Student: What is the target, and where does the binder sit?

Tutor: It is a carboxypeptidase-like regulatory domain-containing protein from an unclassified Empedobacter, possibly just one domain of it. An antibody Fv sits against several strands and their adjoining loops, a surface with many acidic and small polar side chains.

Student: Here is the target sequence: MNKKLYSLKKIFFLTALFGGTFLFAQTKVTGTVEDVNGPIDQATVNVKGTNITTTTDADGLYQLTLEPGKYEIIVSKIGEPTTTQTINVLDENEISLDFFLQSIRILILAKSF

And here is the starting Fv: VH: QVQLKESGPGLVAPSQSLSITCTVSGFSLTKYKVNWVRQPPGKGLEWLGMIYYNGSARYNSALKSRLSISKDNSKSQVFLKMNSLHTDDTARYYCARVQESSMHYWGQGTTLTVSS VL: DIQMTQSPASLSASVGETVTITCRASGNINGNLAWYQQKQGKSPQLLVYYADKLRDGVPSRFSGSGSGTQYSLKINSLQPEDFGSYYCQHHYIWPFTFGGGTKLEIK

Computed backbone of the complex, before any changes:
């Protein structure tokens, strides 16, 4: 009788069950952050009141993973005004939400006199 | 100035494949997203898909299995490809530049007729 | 997917009248709504985006309003050049579906 073989099969079976159930509970939230000059690299995307945060890449793209609920998503970059949008995550597999930021550089040029 | 211009084959037989080219000028495809929209004769507008700055795309759910959107940044061209054409694909096809999440600039459109 | 229900499907009105076209989303779109005008034989043109922001060059007799799932386009003092078709589209989460359209005809 090989007890080690039975133990390995039980461990593998339980791991597969837990892995499967977690994947169904979450929604990918993706999108772009841009201004009048195009996509914004290294903008911070934060879920208000949580520690859930990410940054945009060189193409202005971000991704968050959220459970069902209502969220305020805040986008910021150093030297720029923040932009906030709300989102209601239900049973979607994926949501795309894009942000448009007002450029602080335009505001600085307008004050130069 | 921002311009978009669609070009395509005009007439295609059923079951064939379609390729429509959107040629853009006055902006860079690395800075702006582009939508594809179609309109069958006498009917409303239908969003087909969007290509992002990095070349990734999102598609109309009903057409996803038959659609492909790609681009060539150096040629300032966006491509719409559709397989397994049928007569219901007869429409005017538009490309449009997205700005502030809306289509501020549209091409003139090109007509595709799918007929035996 | 979020579906857009636009009404009425057609509308007849006289020059100088005020008309309202409505659009209902099957889910909350947080003000992410655009209105397009299409004159016969022409490409669509953006009128309003983010529910109430008027595109530069659009006459002030056009206005958008609404929140949540219900949105409206209002045209005050209708002019002859305003007849044609009108479409709403949400720009919230993909796919970005259009409403069925409203054909505005002059009496």
């Amino acid at each position: 009788m090989n007890k080690k073989l039975y133990s390995l099969k039980k461990i593998f079976f339980l791991t597969a069950l837990f892995g499967g159930t977690f994947l169904f509970a979450q929604t990918k939230v993706t999108g772009t952050v841009e201004d009048v000059n195009g996509p914004i690299d290294q903008a911070t995307v934060n879920v208000k009141g949580t520690n859930i945060t990410t940054t945009t890449d060189a193409d202005g793209l971000y991704q968050l993973t959220l459970e069902p609920g209502k969220y305020e998503i805040i986008v910021s970059k150093i030297g720029e005004p923040t932009t906030t949008q709300t989102i209601n995550v239900l049973d979607e597999n994926e949501i795309s939400l894009d942000f448009f930021l007002q450029s602080i550089r335009i505001l600085i040029l307008a004050k130069s006199f | 100035q921002v311009q978009l211009k669609e070009s395509g084959p005009g007439l295609v037989a059923p079951s064939q494949s379609l390729s429509i080219t959107c040629t853009v000028s006055g902006f860079s495809l690395t800075k702006y997203k582009v939508n594809w929209v179609r309109q069958p004769p006498g009917k409303g507008l239908e969003w087909l898909g969007m290509i992002y700055y990095n070349g990734s795309a999102r598609y109309n759910s009903a057409l996803k299995s038959r659609l492909s959107i790609s681009k060539d940044n150096s040629k300032s061209q966006v491509f719409l490809k559709m397989n397994s054409l049928h007569t219901d694909d007869t429409a005017r096809y538009y490309c449009a530049r997205v700005q502030e999440s809306s289509m501020h600039y549209w091409g003139q459109g090109t007509t595709l007729t799918v007929s035996s | 997917d979020i579906q857009m229900t636009q009404s009425p499907a057609s509308l007849s009105a006289s020059v100088g009248e005020t008309v309202t076209i409505t659009c209902r989303a099957s889910g909350n779109i947080n003000g992410n709504l655009a209105w397009y005008q299409q004159k016969q034989g022409k490409s669509p043109q953006l009128l309003v985006y983010y529910a109430d922001k008027l595109r530069d060059g659009v006459p002030s007799r056009f206005s958008g309003s609404g929140s949540g799932t219900q949105y409206s386009l209002k045209i005050n003092s209708l002019q002859p050049e305003d007849f044609g078709s009108y479409y709403c589209q949400h720009h919230y989460i993909w796919p970005f579906t259009f409403g069925g359209g409203t054909k505005l005809e002059i009496k």

How should I read the positions and results?

Tutor: H: and L: mark the antibody's heavy and light chains, each numbered sequentially, and unprefixed residues belong to the target. Every structure and outcome here is a computed prediction, not a laboratory measurement. Each candidate is built on the running best and compared with it.

Student: Does L:N30H, in CDR-L1, do anything to binding at all?

Tutor: Not really, it's predicted to be neutral. L:Asn30 hydrogen-bonds to the side chain and backbone of Thr86, whereas histidine only grazes that residue. Those bonds appear dispensable in this pose, and the starting design stays.

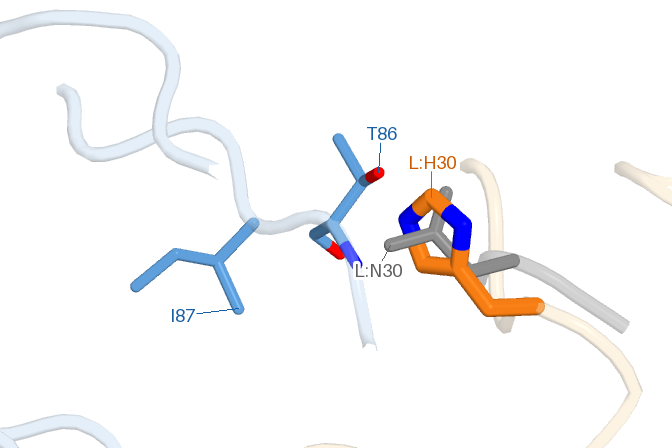
L:N30H near Thr86 and Ile87, with the old side chain in gray, the new one in orange and target residues in blue. Each close-up shows one of several predicted models, with close polar atoms joined by dashes; some don't hold up in repeat predictions, and the text doesn't count them.

Student: Does the antibody bind better with H:K33Y, in CDR-H1?

Tutor: No, it's predicted to bind worse. H:Lys33 hydrogen-bonds to Thr32 and forms a salt bridge with Asp98. The tyrosine variant cannot be placed reliably, so its contacts are unknown, but a neutral ring cannot supply that charge pairing. Lysine stays.

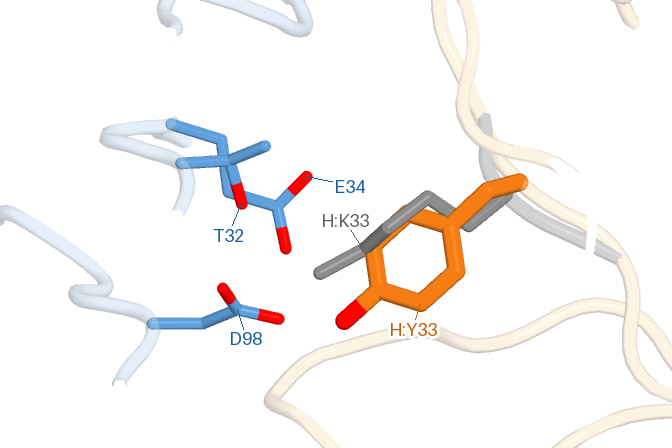
H:K33Y laid onto the earlier design's pose, beside Thr32, Glu34 and Asp98.

Student: Is the H:S101G variant a stronger binder than the running best?

Tutor: No, it's modelled as equivalent. This CDR-H3 serine only brushes Asp98, and glycine only brushes Glu34, so little seems to be at stake in this pose. Serine is kept.

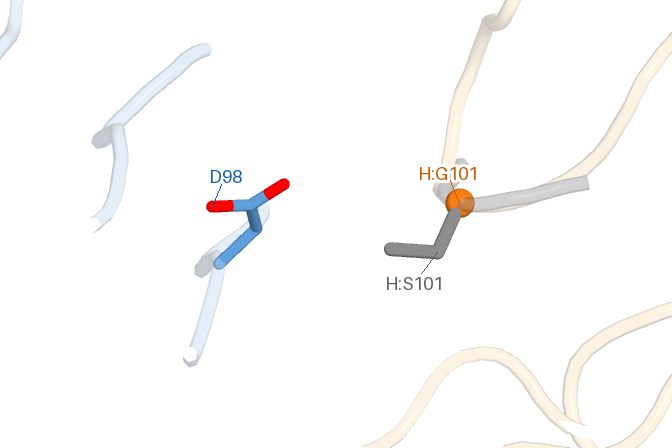
H:S101G with the target's Asp98.

Student: Is H:E100R/L:N32Q tolerated without loss of affinity?

Tutor: Yes, and predicted affinity even improves greatly, making this the running best. In CDR-H3, arginine rests against Phe100 as glutamate did. In CDR-L1, the longer glutamine turns a faint contact with Gln85 into a hydrogen bond.

The pose also shifts. H:Ser101 now bonds to Asp98, L:Asn28 bonds to the Asn88 backbone, and L:Asn30 meets Ile87. Meanwhile H:Tyr52 loses its bond to Ser96, and L:Tyr92 and L:Ile93 leave Leu97 and Ile95, respectively. Removing a negative charge may suit this acidic surface, but neither mutation can be credited alone.

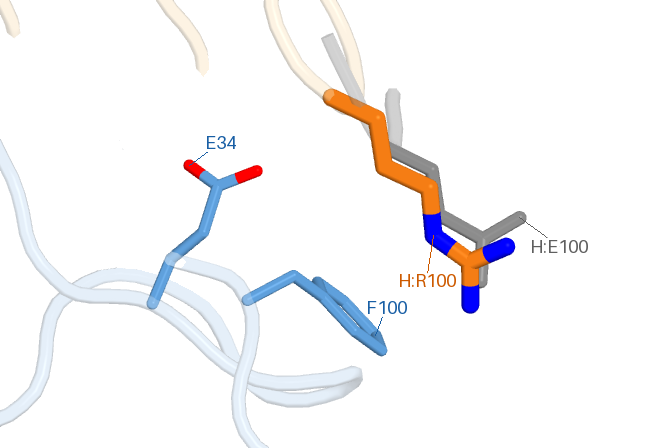
H:E100R with the target's Glu34 and Phe100.

Student: Does H:Y53N, in CDR-H2, affect binding?

Tutor: Yes, it's predicted to weaken it. H:Tyr53 lies against Thr32 and Pro39 and hydrogen-bonds to Glu34. Asparagine turns to Asp59 instead, bonding to its backbone. H:Lys31 picks up Pro39, and L:Asn28 loses its bond to Asn88. A small amide probably cannot replace the ring's broad contact, so tyrosine stays.

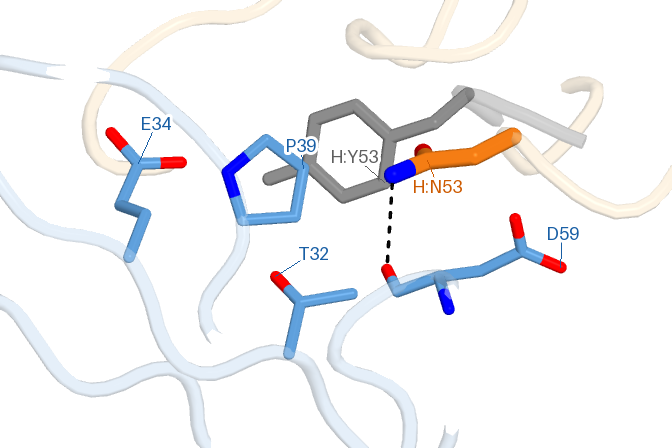
H:Y53N among Thr32, Glu34, Pro39 and Asp59.

Student: Does the antibody bind better with H:N54G, next door?

Tutor: Yes, it's predicted to bind better, and glycine joins the running best. Asparagine leans on Asp59, which glycine hardly reaches, and L:Gln32 switches its hydrogen bond from Gln85 to the Ser96 backbone. Glycine might let the loop settle more easily, but the contacts don't establish a reason.

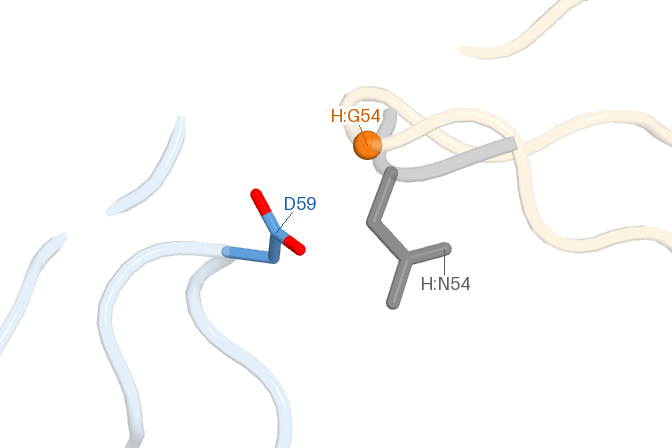
H:N54G beside Asp59.

Student: Is the L:F96R variant a stronger binder than the running best?

Tutor: Yes, it's modelled as stronger and is carried forward. This CDR-L3 phenylalanine rests against the target's Ser96, while arginine hydrogen-bonds to it. A flexible, positive side chain plausibly suits a strand that also carries Glu94 and Asp98, although it forms no salt bridge.

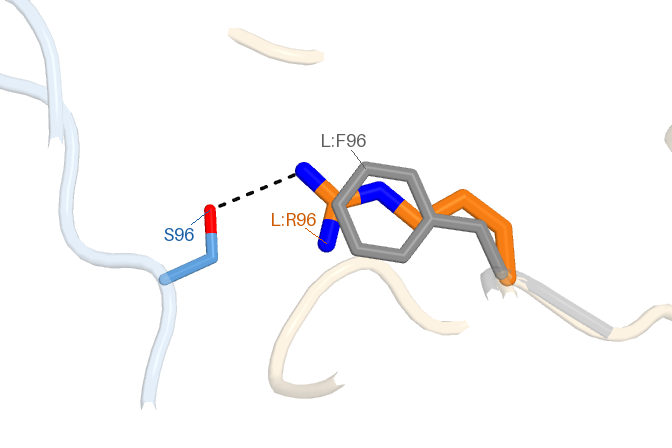
L:F96R with the target's Ser96.

Student: Is H:K31R/L:Y50W tolerated without loss of affinity?

Tutor: Yes, with predicted affinity unchanged. In CDR-H1, arginine keeps lysine's contacts with Asn37 and Gly38 and adds a bond to the Asn37 backbone. In CDR-L2, tryptophan settles against Gln85, where tyrosine only skims Gln85 and Asp98. L:Tyr92 also gains a bond to Glu92. The extra contacts bring no net benefit, and neither mutation is kept.

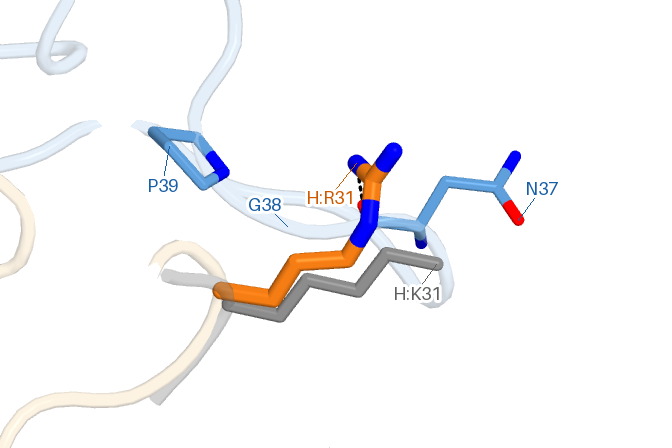
H:K31R beside Asn37, Gly38 and Pro39.

Student: Does L:R96Y do anything to binding?

Tutor: Yes, it's predicted to weaken it sharply, so arginine stays. Tyrosine still hydrogen-bonds to Ser96 and presses against it too, so that bond alone cannot explain arginine's advantage. Since both phenylalanine and tyrosine fare worse, charge or flexibility is the likelier reason.

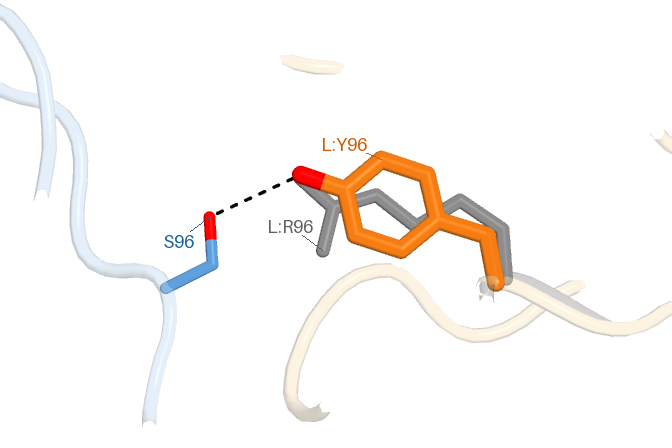
L:R96Y with the target's Ser96.

Student: Does the antibody bind better with H:Y53F/H:G54A?

Tutor: No, about the same in the prediction, and neither is adopted. Phenylalanine loses the hydrogen bond to Glu34 but contacts Thr32, Glu34, Pro39 and Asp59. Alanine sits closer to Asp59 than glycine and bonds to it through its own backbone. H:Lys33 gains a salt bridge with Glu34, and L:Gln32 returns from Ser96 to Gln85. The gains and losses may balance.

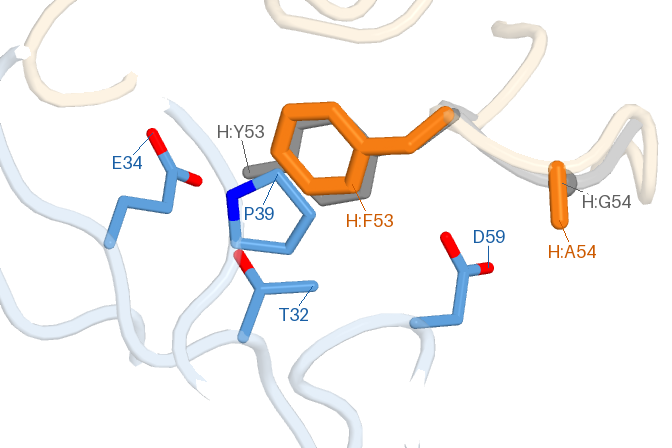
H:Y53F/H:G54A with Thr32, Glu34, Pro39 and Asp59.

Student: Is the H:R100Q variant a stronger binder than the running best?

Tutor: No, it's computed to be equivalent, and arginine remains. Glutamine lies against Phe100 just as arginine does. A positive charge therefore seems unnecessary here, and a long neutral side chain will serve.

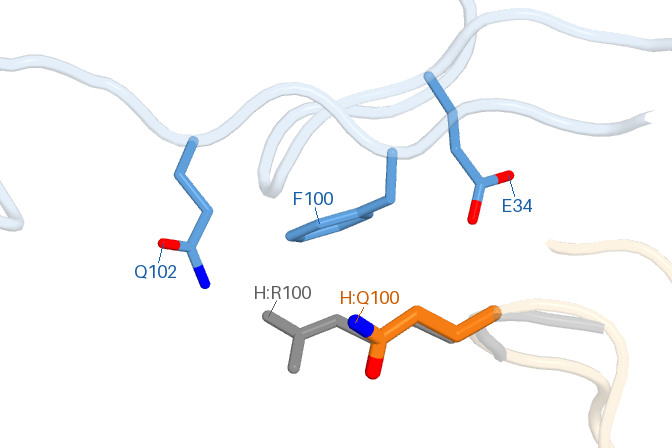
H:R100Q near the target's Glu34, Phe100 and Gln102.

Student: Is H:Y53F by itself tolerated without loss of affinity?

Tutor: Yes, predicted affinity is unchanged, so the running best stands. The ring still covers Thr32 and Pro39 and touches Glu34. The hydroxyl's bond to Glu34 goes, but H:Lys33 again pairs with that carboxylate, perhaps compensating. Set beside the asparagine result, this suggests the ring matters more than its hydroxyl.

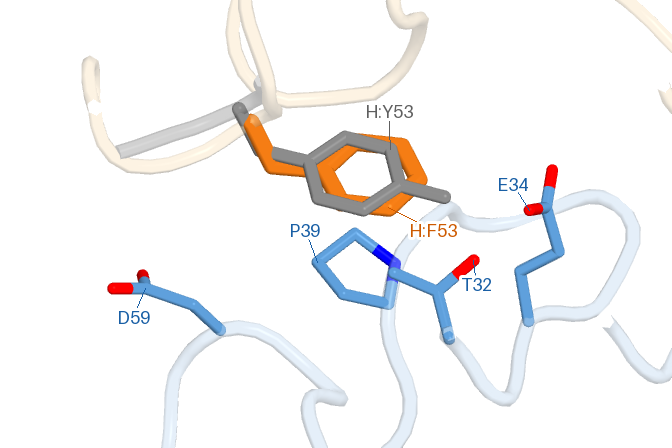
H:Y53F among Thr32, Glu34, Pro39 and Asp59.

Student: Does H:R100Q/L:Y92N change binding?

Tutor: Not really, it's modelled as neutral and isn't kept. Glutamine preserves the Phe100 contact. In CDR-L3, asparagine gives up tyrosine's contact with Ile95, and L:Asn30 loses its bond to the Thr86 backbone. The backbone-to-backbone hydrogen bond between L:92 and Ser96 survives, which may be why a different side chain is acceptable.

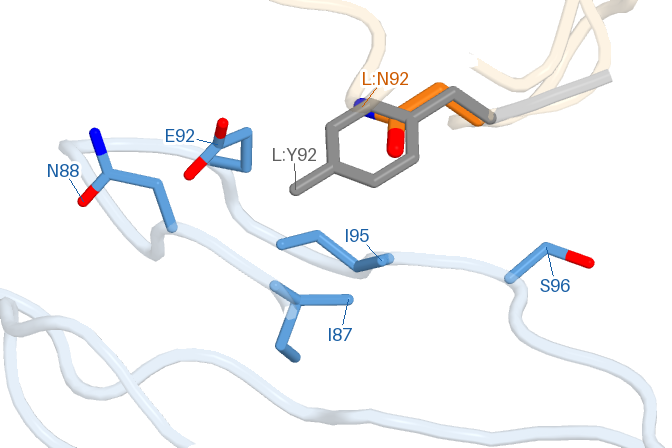
L:Y92N with Ile87, Asn88, Glu92, Ile95 and Ser96.

Student: Does the antibody bind better with L:I93R, also in CDR-L3?

Tutor: No, the prediction is about the same, and isoleucine stays. Both side chains rest against Glu92, and arginine makes no salt bridge with it. Simply putting a positive charge near an acid is apparently not enough.

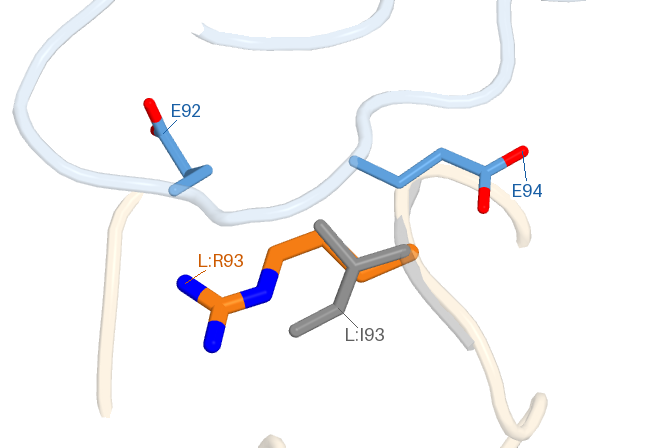
L:I93R near Glu92 and Glu94.

Student: Is the H:R100Q/L:I93S variant a stronger binder than the running best?

Tutor: No, it's predicted to be equivalent and is set aside. Glutamine again holds the Phe100 contact. Serine leaves Glu92 and only grazes Glu94 and Ser96, while L:Tyr92 takes up contact and a hydrogen bond with Glu92. That neighbor may be covering for the lost isoleucine.

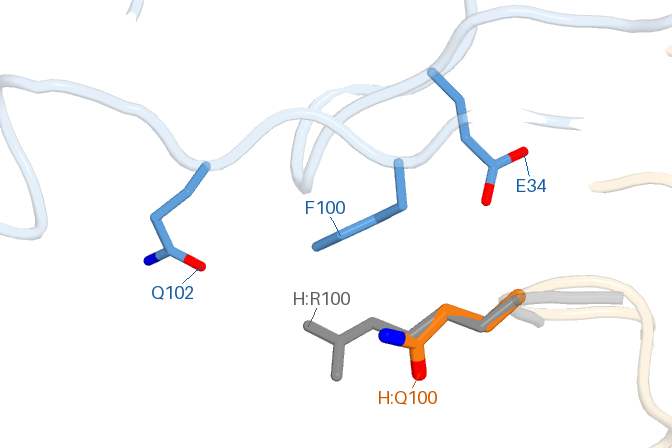
H:R100Q beside the target's Glu34, Phe100 and Gln102.

Student: Is H:Y53D tolerated without loss of affinity?

Tutor: No, predicted affinity drops steeply, so tyrosine is retained. Aspartate loses the Thr32 contact and the Glu34 bond, and scarcely reaches Pro39 or Asp59. The salt bridge from H:Lys33 to Asp98 also disappears. Besides removing the ring, this puts a negative charge near Glu34 and Asp59, which may explain a larger loss than with asparagine.

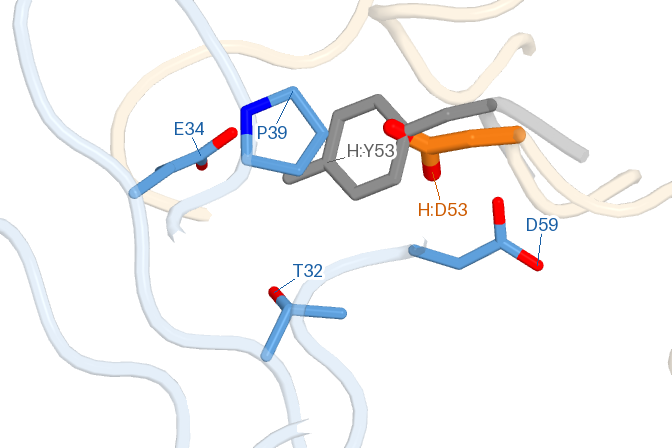
H:Y53D among Thr32, Glu34, Pro39 and Asp59.

Student: Does L:Q32W do anything to binding?

Tutor: Yes, it's expected to weaken it, and glutamine stays. Tryptophan trades the hydrogen bond to the Ser96 backbone for contact with Ile87, Ile95, Ser96 and Leu97. L:Tyr92 gains bonds to Glu92 and the Asn88 backbone, while L:Asn30 loses Ile87. Despite the hydrophobic neighbors, this spot may suit a slimmer polar side chain better than a bulky ring.

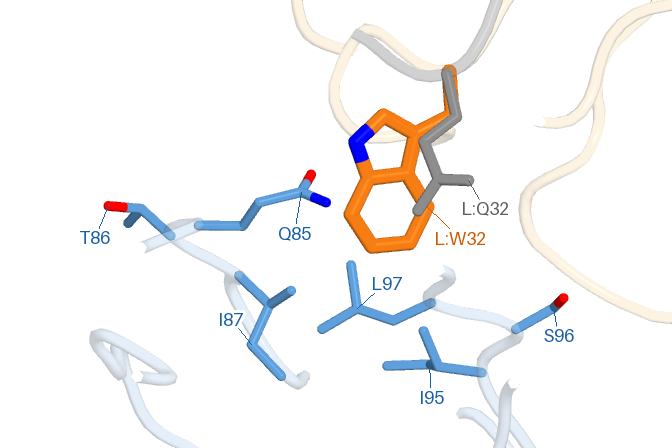
L:Q32W with Gln85, Thr86, Ile87, Ile95, Ser96 and Leu97.

Student: Does the antibody bind better with the reversion H:G54N?

Tutor: No, it's predicted to bind about the same, so glycine remains. Asparagine contacts and hydrogen-bonds to Asp59, L:Gln32 swaps Ser96 for Gln85, and L:Tyr92 touches Glu92. Glycine's earlier advantage doesn't reappear now that L:Arg96 is present, so it may be modest or depend on context.

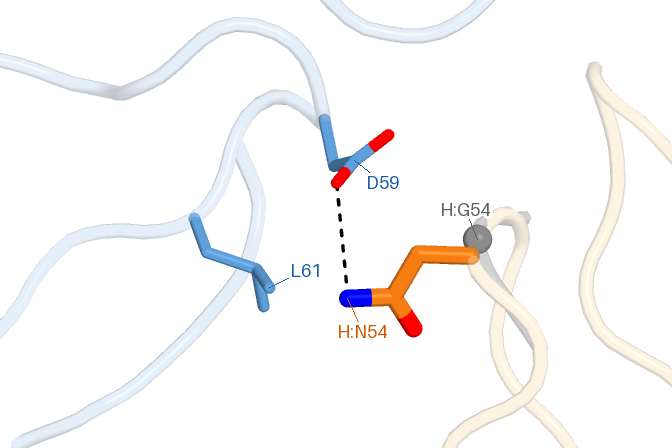
H:G54N beside Asp59 and Leu61.

Student: Which design comes out best overall?

Tutor: The one carrying H:N54G/H:E100R/L:N32Q/L:F96R. It is predicted to bind far better than the start, with a confidently modelled interface. Its sequence is: VH: QVQLKESGPGLVAPSQSLSITCTVSGFSLTKYKVNWVRQPPGKGLEWLGMIYYGGSARYNSALKSRLSISKDNSKSQVFLKMNSLHTDDTARYYCARVQRSSMHYWGQGTTLTVSS VL: DIQMTQSPASLSASVGETVTITCRASGNINGQLAWYQQKQGKSPQLLVYYADKLRDGVPSRFSGSGSGTQYSLKINSLQPEDFGSYYCQHHYIWPRTFGGGTKLEIK

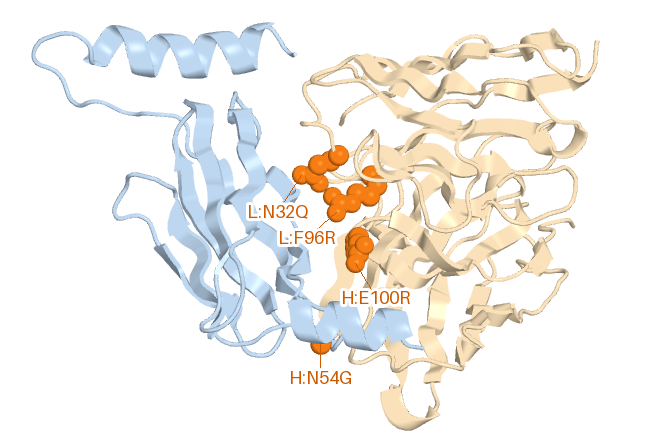
The whole final complex, with the target in pale blue, the antibody in pale orange and side chains that differ from the start as orange spheres.

Student: So what does this target want from a binder?

Tutor: On the heavy chain, the predictions favor lysine at H:33, reaching Thr32 and Asp98, and an aromatic ring at H:53 over Thr32 and Pro39. On the light chain, they favor arginine at L:96 and glutamine at L:32, both bonding to Ser96. H:Tyr52 against Thr32 and Leu61, H:Arg58 paired with Glu94, and L:Trp94 against Glu94 and Ser96 also line the interface, though their importance is untested.

They allow arginine or glutamine at H:100 against Phe100, and some variety at H:54, L:92 and L:93. They disfavor tyrosine at H:33, small polar or especially acidic residues at H:53, aromatic rings at L:96 and tryptophan at L:32. On this acidic surface, they favor well-placed polar and positive side chains alongside the H:53 ring over simply adding bulk or contacts.